# Shaping a nanobody against a laccase domain-containing protein

The target is a laccase domain-containing protein from a Cloacimonadota bacterium, and the sequence used here may represent just one domain. The site is made mostly of loops, with some helical segments, and includes several arginines.

Target sequence: MKTWLHLGEKTPDYRRVMSAQDDIRIGGKIIPKGRTVIAEQIAGAGIHVCSEADGGAGWGDHSQIAGVDALITSVPGQYLLVRTADCYPVLLQDAQNRAVAAIHSGREGTRLNIVGKTVRVLQDEYGILPAEITAHIGAGICARHYEVDEATWESFNTSLKEMGCAADAAPAGSRHLDLRLAIFRQLIAAGIPFYDIEQQFVCTLESAVHHSYRRDRTSNRQMNLIGLEYE

Starting nanobody: QVQLQESGGGLVQPGGSLRLSCAASGSTDDIDEMGWYRQAPGKQREQVATINVLGLIDYADSVKGRFTISRDNAKNTVYLQMNSLKPEDTAVYYCNAGWAVMGEIFKESWGQGTQVTVSS

Co-folded model of the target and the binder:
């Protein structure tokens, strides 16, 4: 088994791929829609462990996986898709390729520690130790551009402080959130070594090649995928 | 909740024109984007044109230069002017409205669809 992953940009665009007849094309690789699972993404901390029957969820008449923002699979030839425009995609890779995870971590999912909970599920379901995980944090909105109201700011920072993952944004006293730093600290707290956390360090709002809801009020989304393949 | 009412479909000869309308009602202040999608028999629904609250417009390549989307914000209505129609434009055309709850949770509503038939 091997793992394949992709942290997306504007192309291919989720909404356009949804409207197309063809399977997903990324570079020279073709990924079958019938082997790909899509989460509903309700800004929560729900996690679904996929089965063979979940392949194709979210395509055509097959519903997305309801109520979840994270997916896990151990099914060979199955791919997980999370979509983003400012919220952070986090892809989890196992050193022994036993399972993979795709996580949508936006403001509320980060406040609820969806990434830490997903690491726990990998351990509980497959015996995968956090030290055996490589995490990939994709592009998302940076703290420079993510101002929120005071109640949201207070709730987020209180929750992160209570879990030992405080992520104060600069400048001090601003009502900005640093989701990337919070996610990074949550992965550390979950036991992933710092040298196994890969980060793109790309702000979707500042990048011309990423969709950003805050910038454009767009319904278009990056496609972020991870899957298990036969060698 | 957002309700969408489509109108303006019909039968037209190749090279002809039609104008589709979609009126939005309900909680329309939160709408980020409206647009038109179409579904031909045996095919998946495809994007035709979208316009967002900032005035950004996106067209499918197959309709660029022939179709024009516009919005009347006072009436919460979007229009699709379809010129130089071809038989391959035959489809059910659906209005769509999208918004993001708290900037994170994407929601959308669909109209019932209106048939456009381009036939000799």
């Amino acid at each position: 088994m091997k793992t394949w992953l992709h942290l997306g940009e504007k192309t291919p665009d989720y909404r356009r791929v949804m409207s197309a007849q063809d399977d997903i094309r990324i570079g020279g690789k073709i990924i079958p829609k019938g082997r790909t699972v899509i989460a509903e993404q309700i800004a929560g901390a729900g996690i679904h462990v996929c089965s063979e029957a979940d392949g194709g969820a979210g395509w055509g008449d097959h519903s997305q996986i309801a109520g979840v923002d994270a997916l896990i699979t151990s099914v060979p030839g199955q791919y997980l898709l999370v979509r983003t425009a400012d919220c952070y995609p986090v892809l989890l890779q196992d050193a022994q390729n036993r399972a993979v995870a795709a996580i949508h971590s936006g403001r509320e999912g980060t406040r609820l520690n969806i990434v830490g909970k997903t690491v726990r599920v990998l351990q509980d379901e497959y015996g995968i130790l956090p030290a055996e995980i490589t995490a990939h944090i994709g592009a998302g909105i940076c703290a420079r551009h993510y101002e929120v109201d005071e109640a949201t700011w207070e709730s987020f920072n209180t929750s992160l402080k209570e879990m030992g993952c405080a992520a104060d944004a600069a400048p001090a006293g601003s009502r900005h959130l640093d989701l990337r730093l919070a996610i990074f600290r949550q992965l550390i707290a979950a036991g992933i070594p710092f040298y196994d956390i890969e980060q793109q360090f790309v702000c979707t709002l500042e990048s011309a090649v990423h969709h950003s809801y805050r910038r454009d009020r767009t319904s278009n989304r990056q496609m972020n995928l991870i899957g298990l393949e036969y060698e | 909740q957002v309700q969408l009412q489509e109108s303006g479909g019909g039968l037209v000869q190749p090279g002809g024109s039609l104008r589709l309308s979609c009126a939005a009602s309900g909680s329309t202040d939160d709408i980020d984007e409206m647009g038109w999608y179409r579904q031909a028999p045996g095919k998946q629904r495809e994007q035709v044109a979208t316009i967002n609250v900032l005035g950004l417009i996106d067209y499918a390549d197959s309709v660029k230069g022939r179709f024009t989307i516009s919005r009347d914000n006072a009436k919460n209505t979007v229009y699709l002017q379809m010129n130089s129609l071809k038989p391959e434009d035959t489809a059910v055309y659906y209005c769509n409205a999208g918004w993001a709850v708290m900037g994170e949770i994407f929601k959308e509503s669909w109209g019932q669809g209106t048939q456009v038939t381009v036939s000799s």

Residues are numbered sequentially along each chain, without an antibody numbering scheme. Each step makes one or two substitutions in the running best, the highest-ranked design so far. All structures and effects on binding are computed, and none has been tested experimentally.

## CDR1 and CDR3, around target Tyr213 and Arg107

Step 1. What happens when D32Y in CDR1 is paired with A100G in CDR3?

Prediction: The design ranks far lower. In the starting nanobody, Asp32 forms a salt bridge with target Arg217 and a hydrogen bond to target Tyr213, and both Asp32 and Ala100 rest against that tyrosine. The variant cannot be placed reliably on the target. Losing the charge, adding a ring or loosening CDR3 with glycine could each contribute.

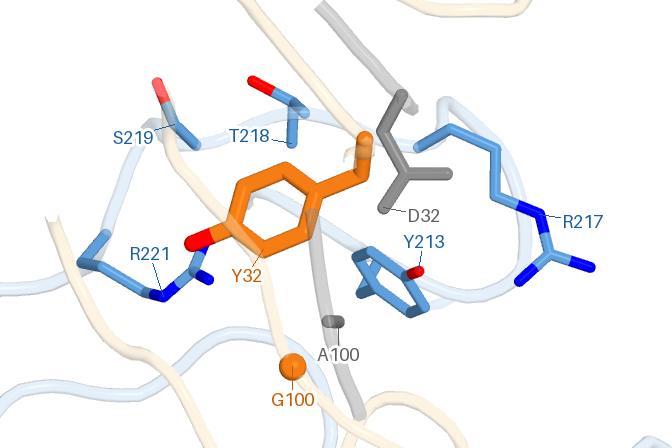
D32Y and A100G near target Tyr213 and Arg217, with old side chains in gray, new ones in orange and target residues in blue. These views use one predicted model apiece and draw its polar contacts as dashes; the description keeps to bonds found in a majority of the models.

Step 2. How does D32E fare on its own?

Prediction: It is tolerated, with no real change in rank, so Asp32 stays. Glutamate is one carbon longer but makes the same interactions with target Tyr213 and Arg217. Preserving these may be why it matters little that binder Val53 loses touch with target Arg217, and binder Glu104 with target Ala43.

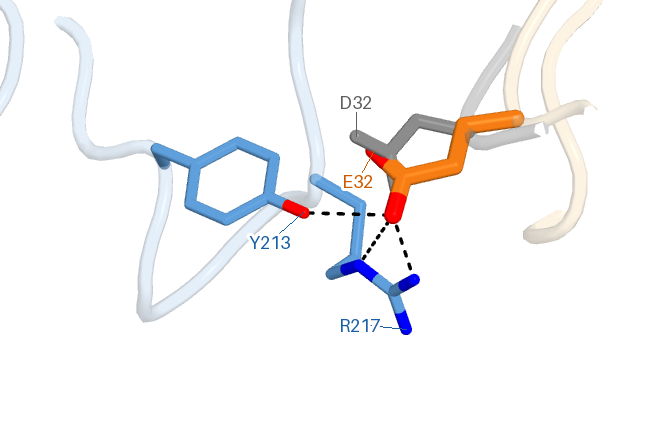
D32E beside target Tyr213 and Arg217.

Step 3. What do M102F and E104L do together in CDR3?

Prediction: They are expected to impair binding severely. Binder Met102 only grazes target Arg107, whereas Glu104 forms a salt bridge with that arginine, hydrogen-bonds to its backbone and touches target Ala43. Leucine cannot supply those polar interactions, which is a plausible cause. However, the variant has no dependable modelled pose, and the phenylalanine may share the blame.

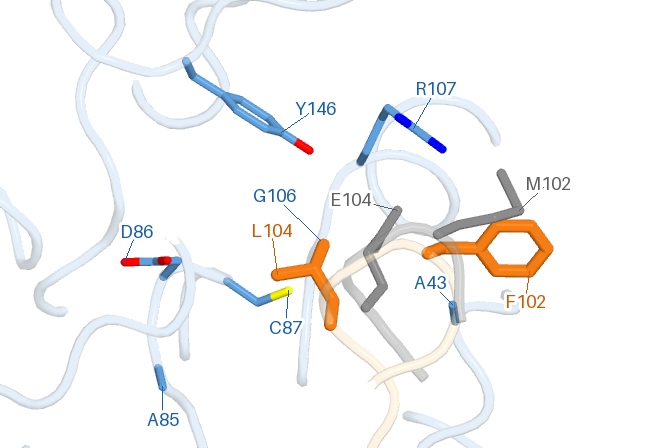
M102F and E104L with target Ala43, Cys87, Arg107 and Tyr146.

Step 4. What about two aromatics in CDR1, D32W and E33Y?

Prediction: This pair ranks far below the running best. It removes both the binder acid that pairs with target Arg217 and its neighbour Glu33, which hydrogen-bonds to target Ser219. Large neutral rings may suit this polar loop poorly, although where they would sit remains uncertain.

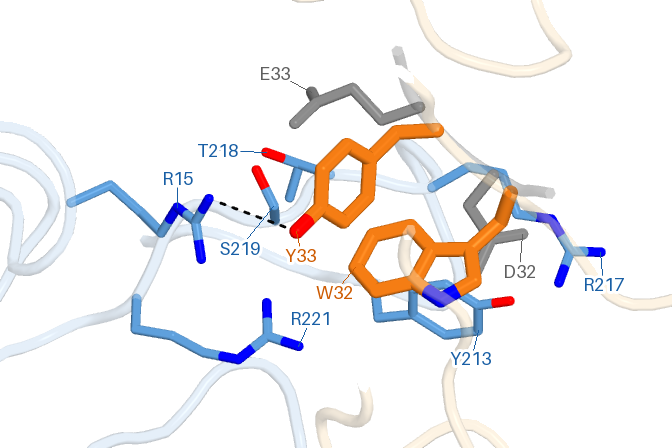
D32W and E33Y with target Tyr213, Arg217 and Ser219.

Step 5. Does D30T, also in CDR1, make a difference?

Prediction: The modelled interaction is essentially unchanged, and the substitution is not kept. Binder Asp30 only brushes target Arg217, and threonine makes no lasting contact. This peripheral charge appears dispensable.

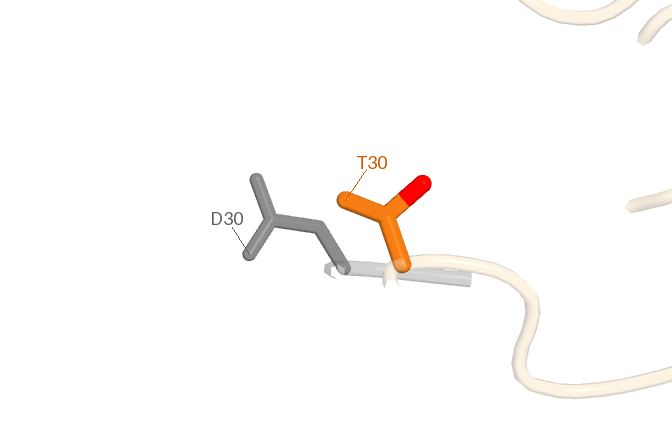
D30T, with no target residue near enough to be drawn.

Step 6. How do the larger side chains of A100M and E104W fare in CDR3?

Prediction: The modelled interaction gets weaker. Binder Met100 keeps alanine's contact with target Tyr213 and also reaches Arg221. Binder Trp104 lies against target Gln41, Cys87 and His104 and hydrogen-bonds to the Gln41 backbone, but gives up glutamate's links to Arg107 and Ala43. The new packing may not repay that loss, though the two substitutions are not separated here.

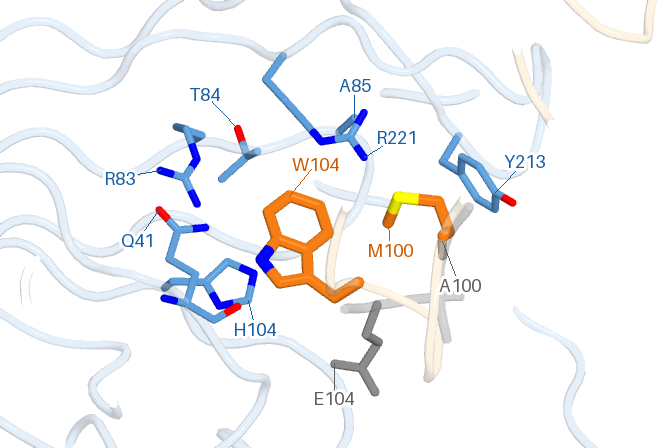
A100M and E104W with target Gln41, His104, Tyr213 and Arg221.

Step 7. What follows from reversing a CDR1 charge with E33K?

Prediction: It is highly damaging to predicted binding. Binder Glu33 hydrogen-bonds to target Ser219, while the lysine variant yields no trustworthy complex. With target Arg15 and Arg217 in the vicinity, repulsion between positive charges is a reasonable explanation.

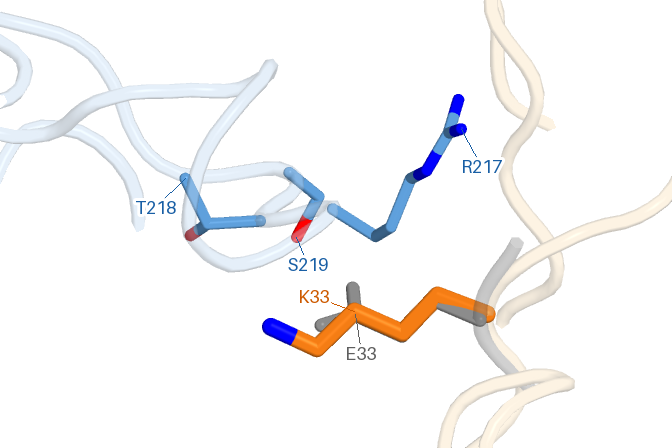
E33K near target Arg217, Thr218 and Ser219.

Step 8. What does E104Y do by itself in CDR3?

Prediction: The nanobody is predicted to bind worse, so the starting design remains the running best. Tyrosine still touches target Ala43 and adds Cys87 and His104, but the salt bridge and backbone hydrogen bond to target Arg107 disappear. This single substitution suggests that those polar links are worth more than aromatic packing, consistent with the leucine and tryptophan variants.

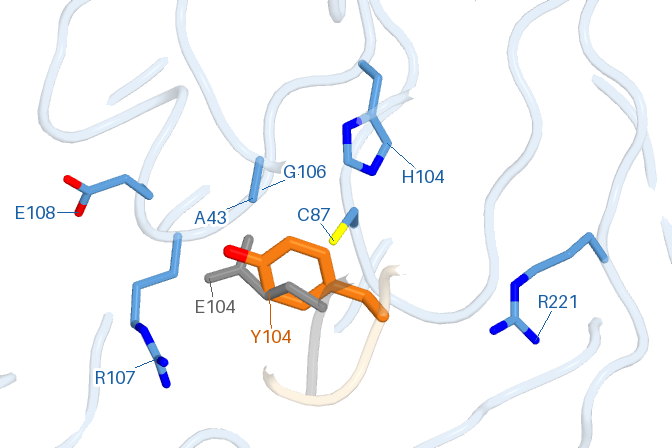
E104Y among target Ala43, Cys87, His104 and Arg107.

Step 9. What about G103E, one position earlier in CDR3?

Prediction: It ranks higher and becomes the running best. Binder Gly103 has no side chain and scarcely reaches target Tyr213. Glutamate settles against that tyrosine and forms a salt bridge with target Arg214. The gain probably comes from combining a short carbon chain for packing with an acidic tip for the arginine.

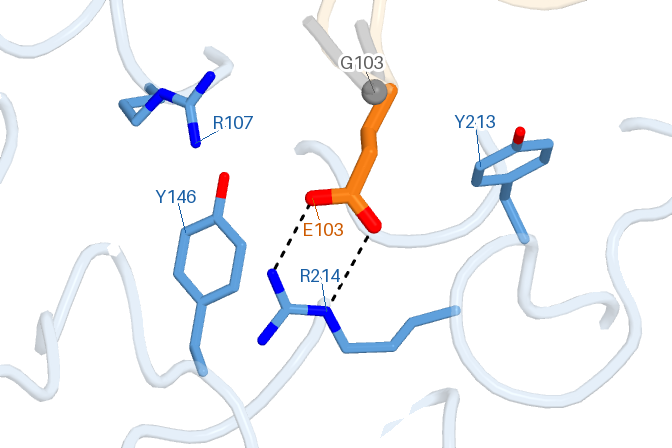
G103E with target Arg107, Tyr146, Tyr213 and Arg214.

## CDR2, facing target Arg16 and Asp216

Step 10. With Glu103 in place, what is the effect of Y59K in CDR2?

Prediction: The rank is about the same, and Tyr59 is retained. Either binder residue hydrogen-bonds to target Arg16 through its own backbone, which probably explains the tolerance. Binder Leu54 loses its contact with target Arg217 at no evident cost.

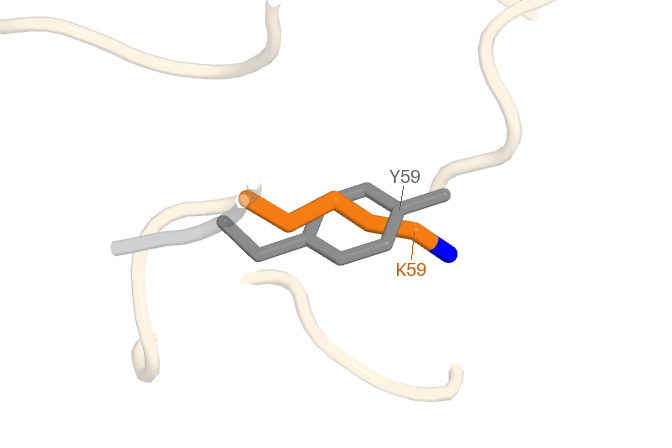
Y59K, with no target residue close enough to appear.

Step 11. How does CDR2 respond to N52T?

Prediction: The substitution is predicted to improve binding and is carried forward alongside G103E. Like asparagine, threonine hydrogen-bonds to the backbone of target Asp216, and it also nestles against target Arg217 and Thr218. Binder Glu33 gains a hydrogen bond to the backbone of target Ser219. A compact, branched polar side chain seems to fit this loop more closely.

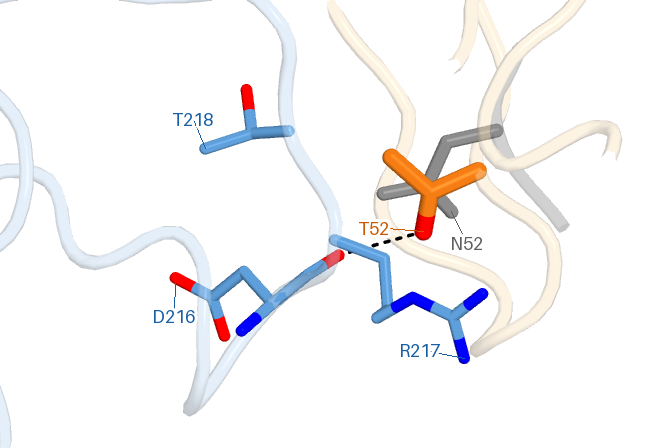
N52T beside target Asp216, Arg217 and Thr218.

## The CDRs along the target loop from Tyr213 to Arg221

Step 12. What happens when CDR3 takes both E103G and F106L?

Prediction: The modelled interaction becomes much weaker, and neither is kept. Returning to glycine removes the salt bridge with target Arg214 and most of the contact with Tyr213. Binder Phe106 lies against target Arg15 and Ser219, but leucine reaches only the serine. Binder Glu33 also loses its bond to that serine's backbone. Step 9 suggests that the reversal explains part of the drop, while the share due to F106L is unknown.

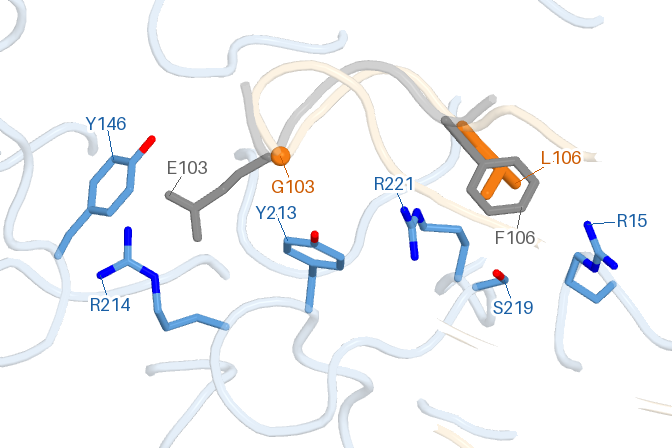
E103G and F106L with target Arg15, Tyr213, Arg214 and Ser219.

Step 13. How does the nonpolar substitution D32L fare in CDR1?

Prediction: It ranks far lower, so Asp32 stays. Leucine touches target Tyr213 and Ser219 but loses the hydrogen bond to Tyr213 and the salt bridge with Arg217. Binder Thr52 lets go of target Asp216 and Arg217, and binder Glu33 of the Ser219 backbone.

New contacts do not compensate: binder Glu33 and Lys107 form salt bridges with target Arg15 and Glu40, respectively, and binder Phe106 meets target Arg221. Since glutamate is tolerated at position 32, the acidic group seems to matter more than side-chain length.

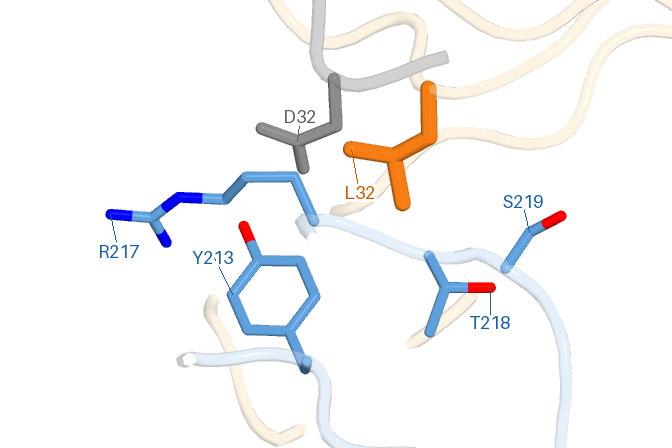
D32L with target Tyr213, Arg217 and Ser219.

Step 14. What comes of combining I57T in CDR2 with G98T in CDR3?

Prediction: The pair is predicted to be advantageous, and both join the running best. Binder position 57 makes no persistent target contact before or after. Gly98 makes none either, but Thr98 sits against target Ser219. Meanwhile, binder Glu33 loses its bond to the Ser219 backbone, and binder Glu104 loses a contact with target Cys87. Filling space beside Ser219 may explain the gain, but neither substitution is tested alone.

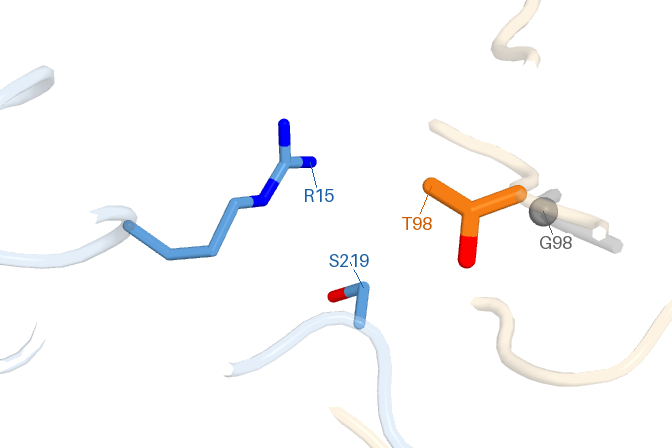
G98T near target Arg15 and Ser219.

## The whole interface

The best design overall carries N52T, I57T, G98T and G103E. It ranks far higher than the starting nanobody, and its interface is modelled with confidence.

Final nanobody: QVQLQESGGGLVQPGGSLRLSCAASGSTDDIDEMGWYRQAPGKQREQVATITVLGLTDYADSVKGRFTISRDNAKNTVYLQMNSLKPEDTAVYYCNATWAVMEEIFKESWGQGTQVTVSS

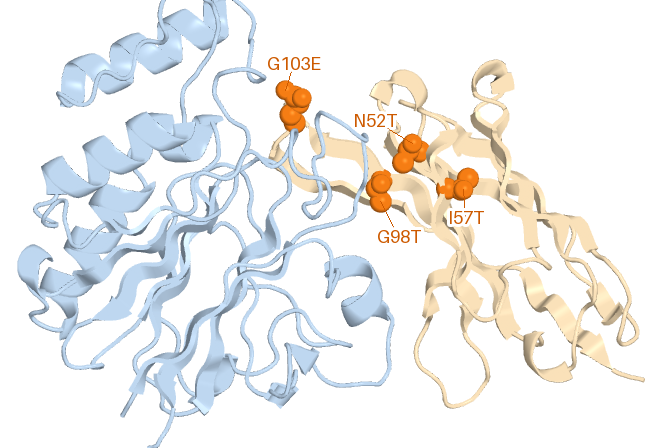
The final complex, with the target in pale blue, the binder in pale orange and side chains that differ from the start as orange spheres.

The predictions favor acidic side chains placed to meet particular target arginines: binder Asp32 or Glu32 for Arg217, Glu103 for Arg214, and Glu104 for Arg107. They also favor keeping binder Glu33 beside target Ser219. Binder Asp58 and Glu108 pair with target Arg16 and Arg15 in the same spirit, although no step varies them.

Around these charges, the predictions favor compact threonines at binder position 52 and, as a pair, at 57 and 98. The contacts Thr52 first makes are not evident in the final complex, so the reason for its benefit is tentative. Keeping Ala100 against target Tyr213 and Phe106 against target Arg15 is prudent, though neither is changed alone. Binder positions 30 and 59 appear more forgiving.

The substitutions to avoid, by these predictions, are a positive charge at binder position 33 and hydrophobic or aromatic replacements for the acids at 32 and 104, even when they bring new contacts.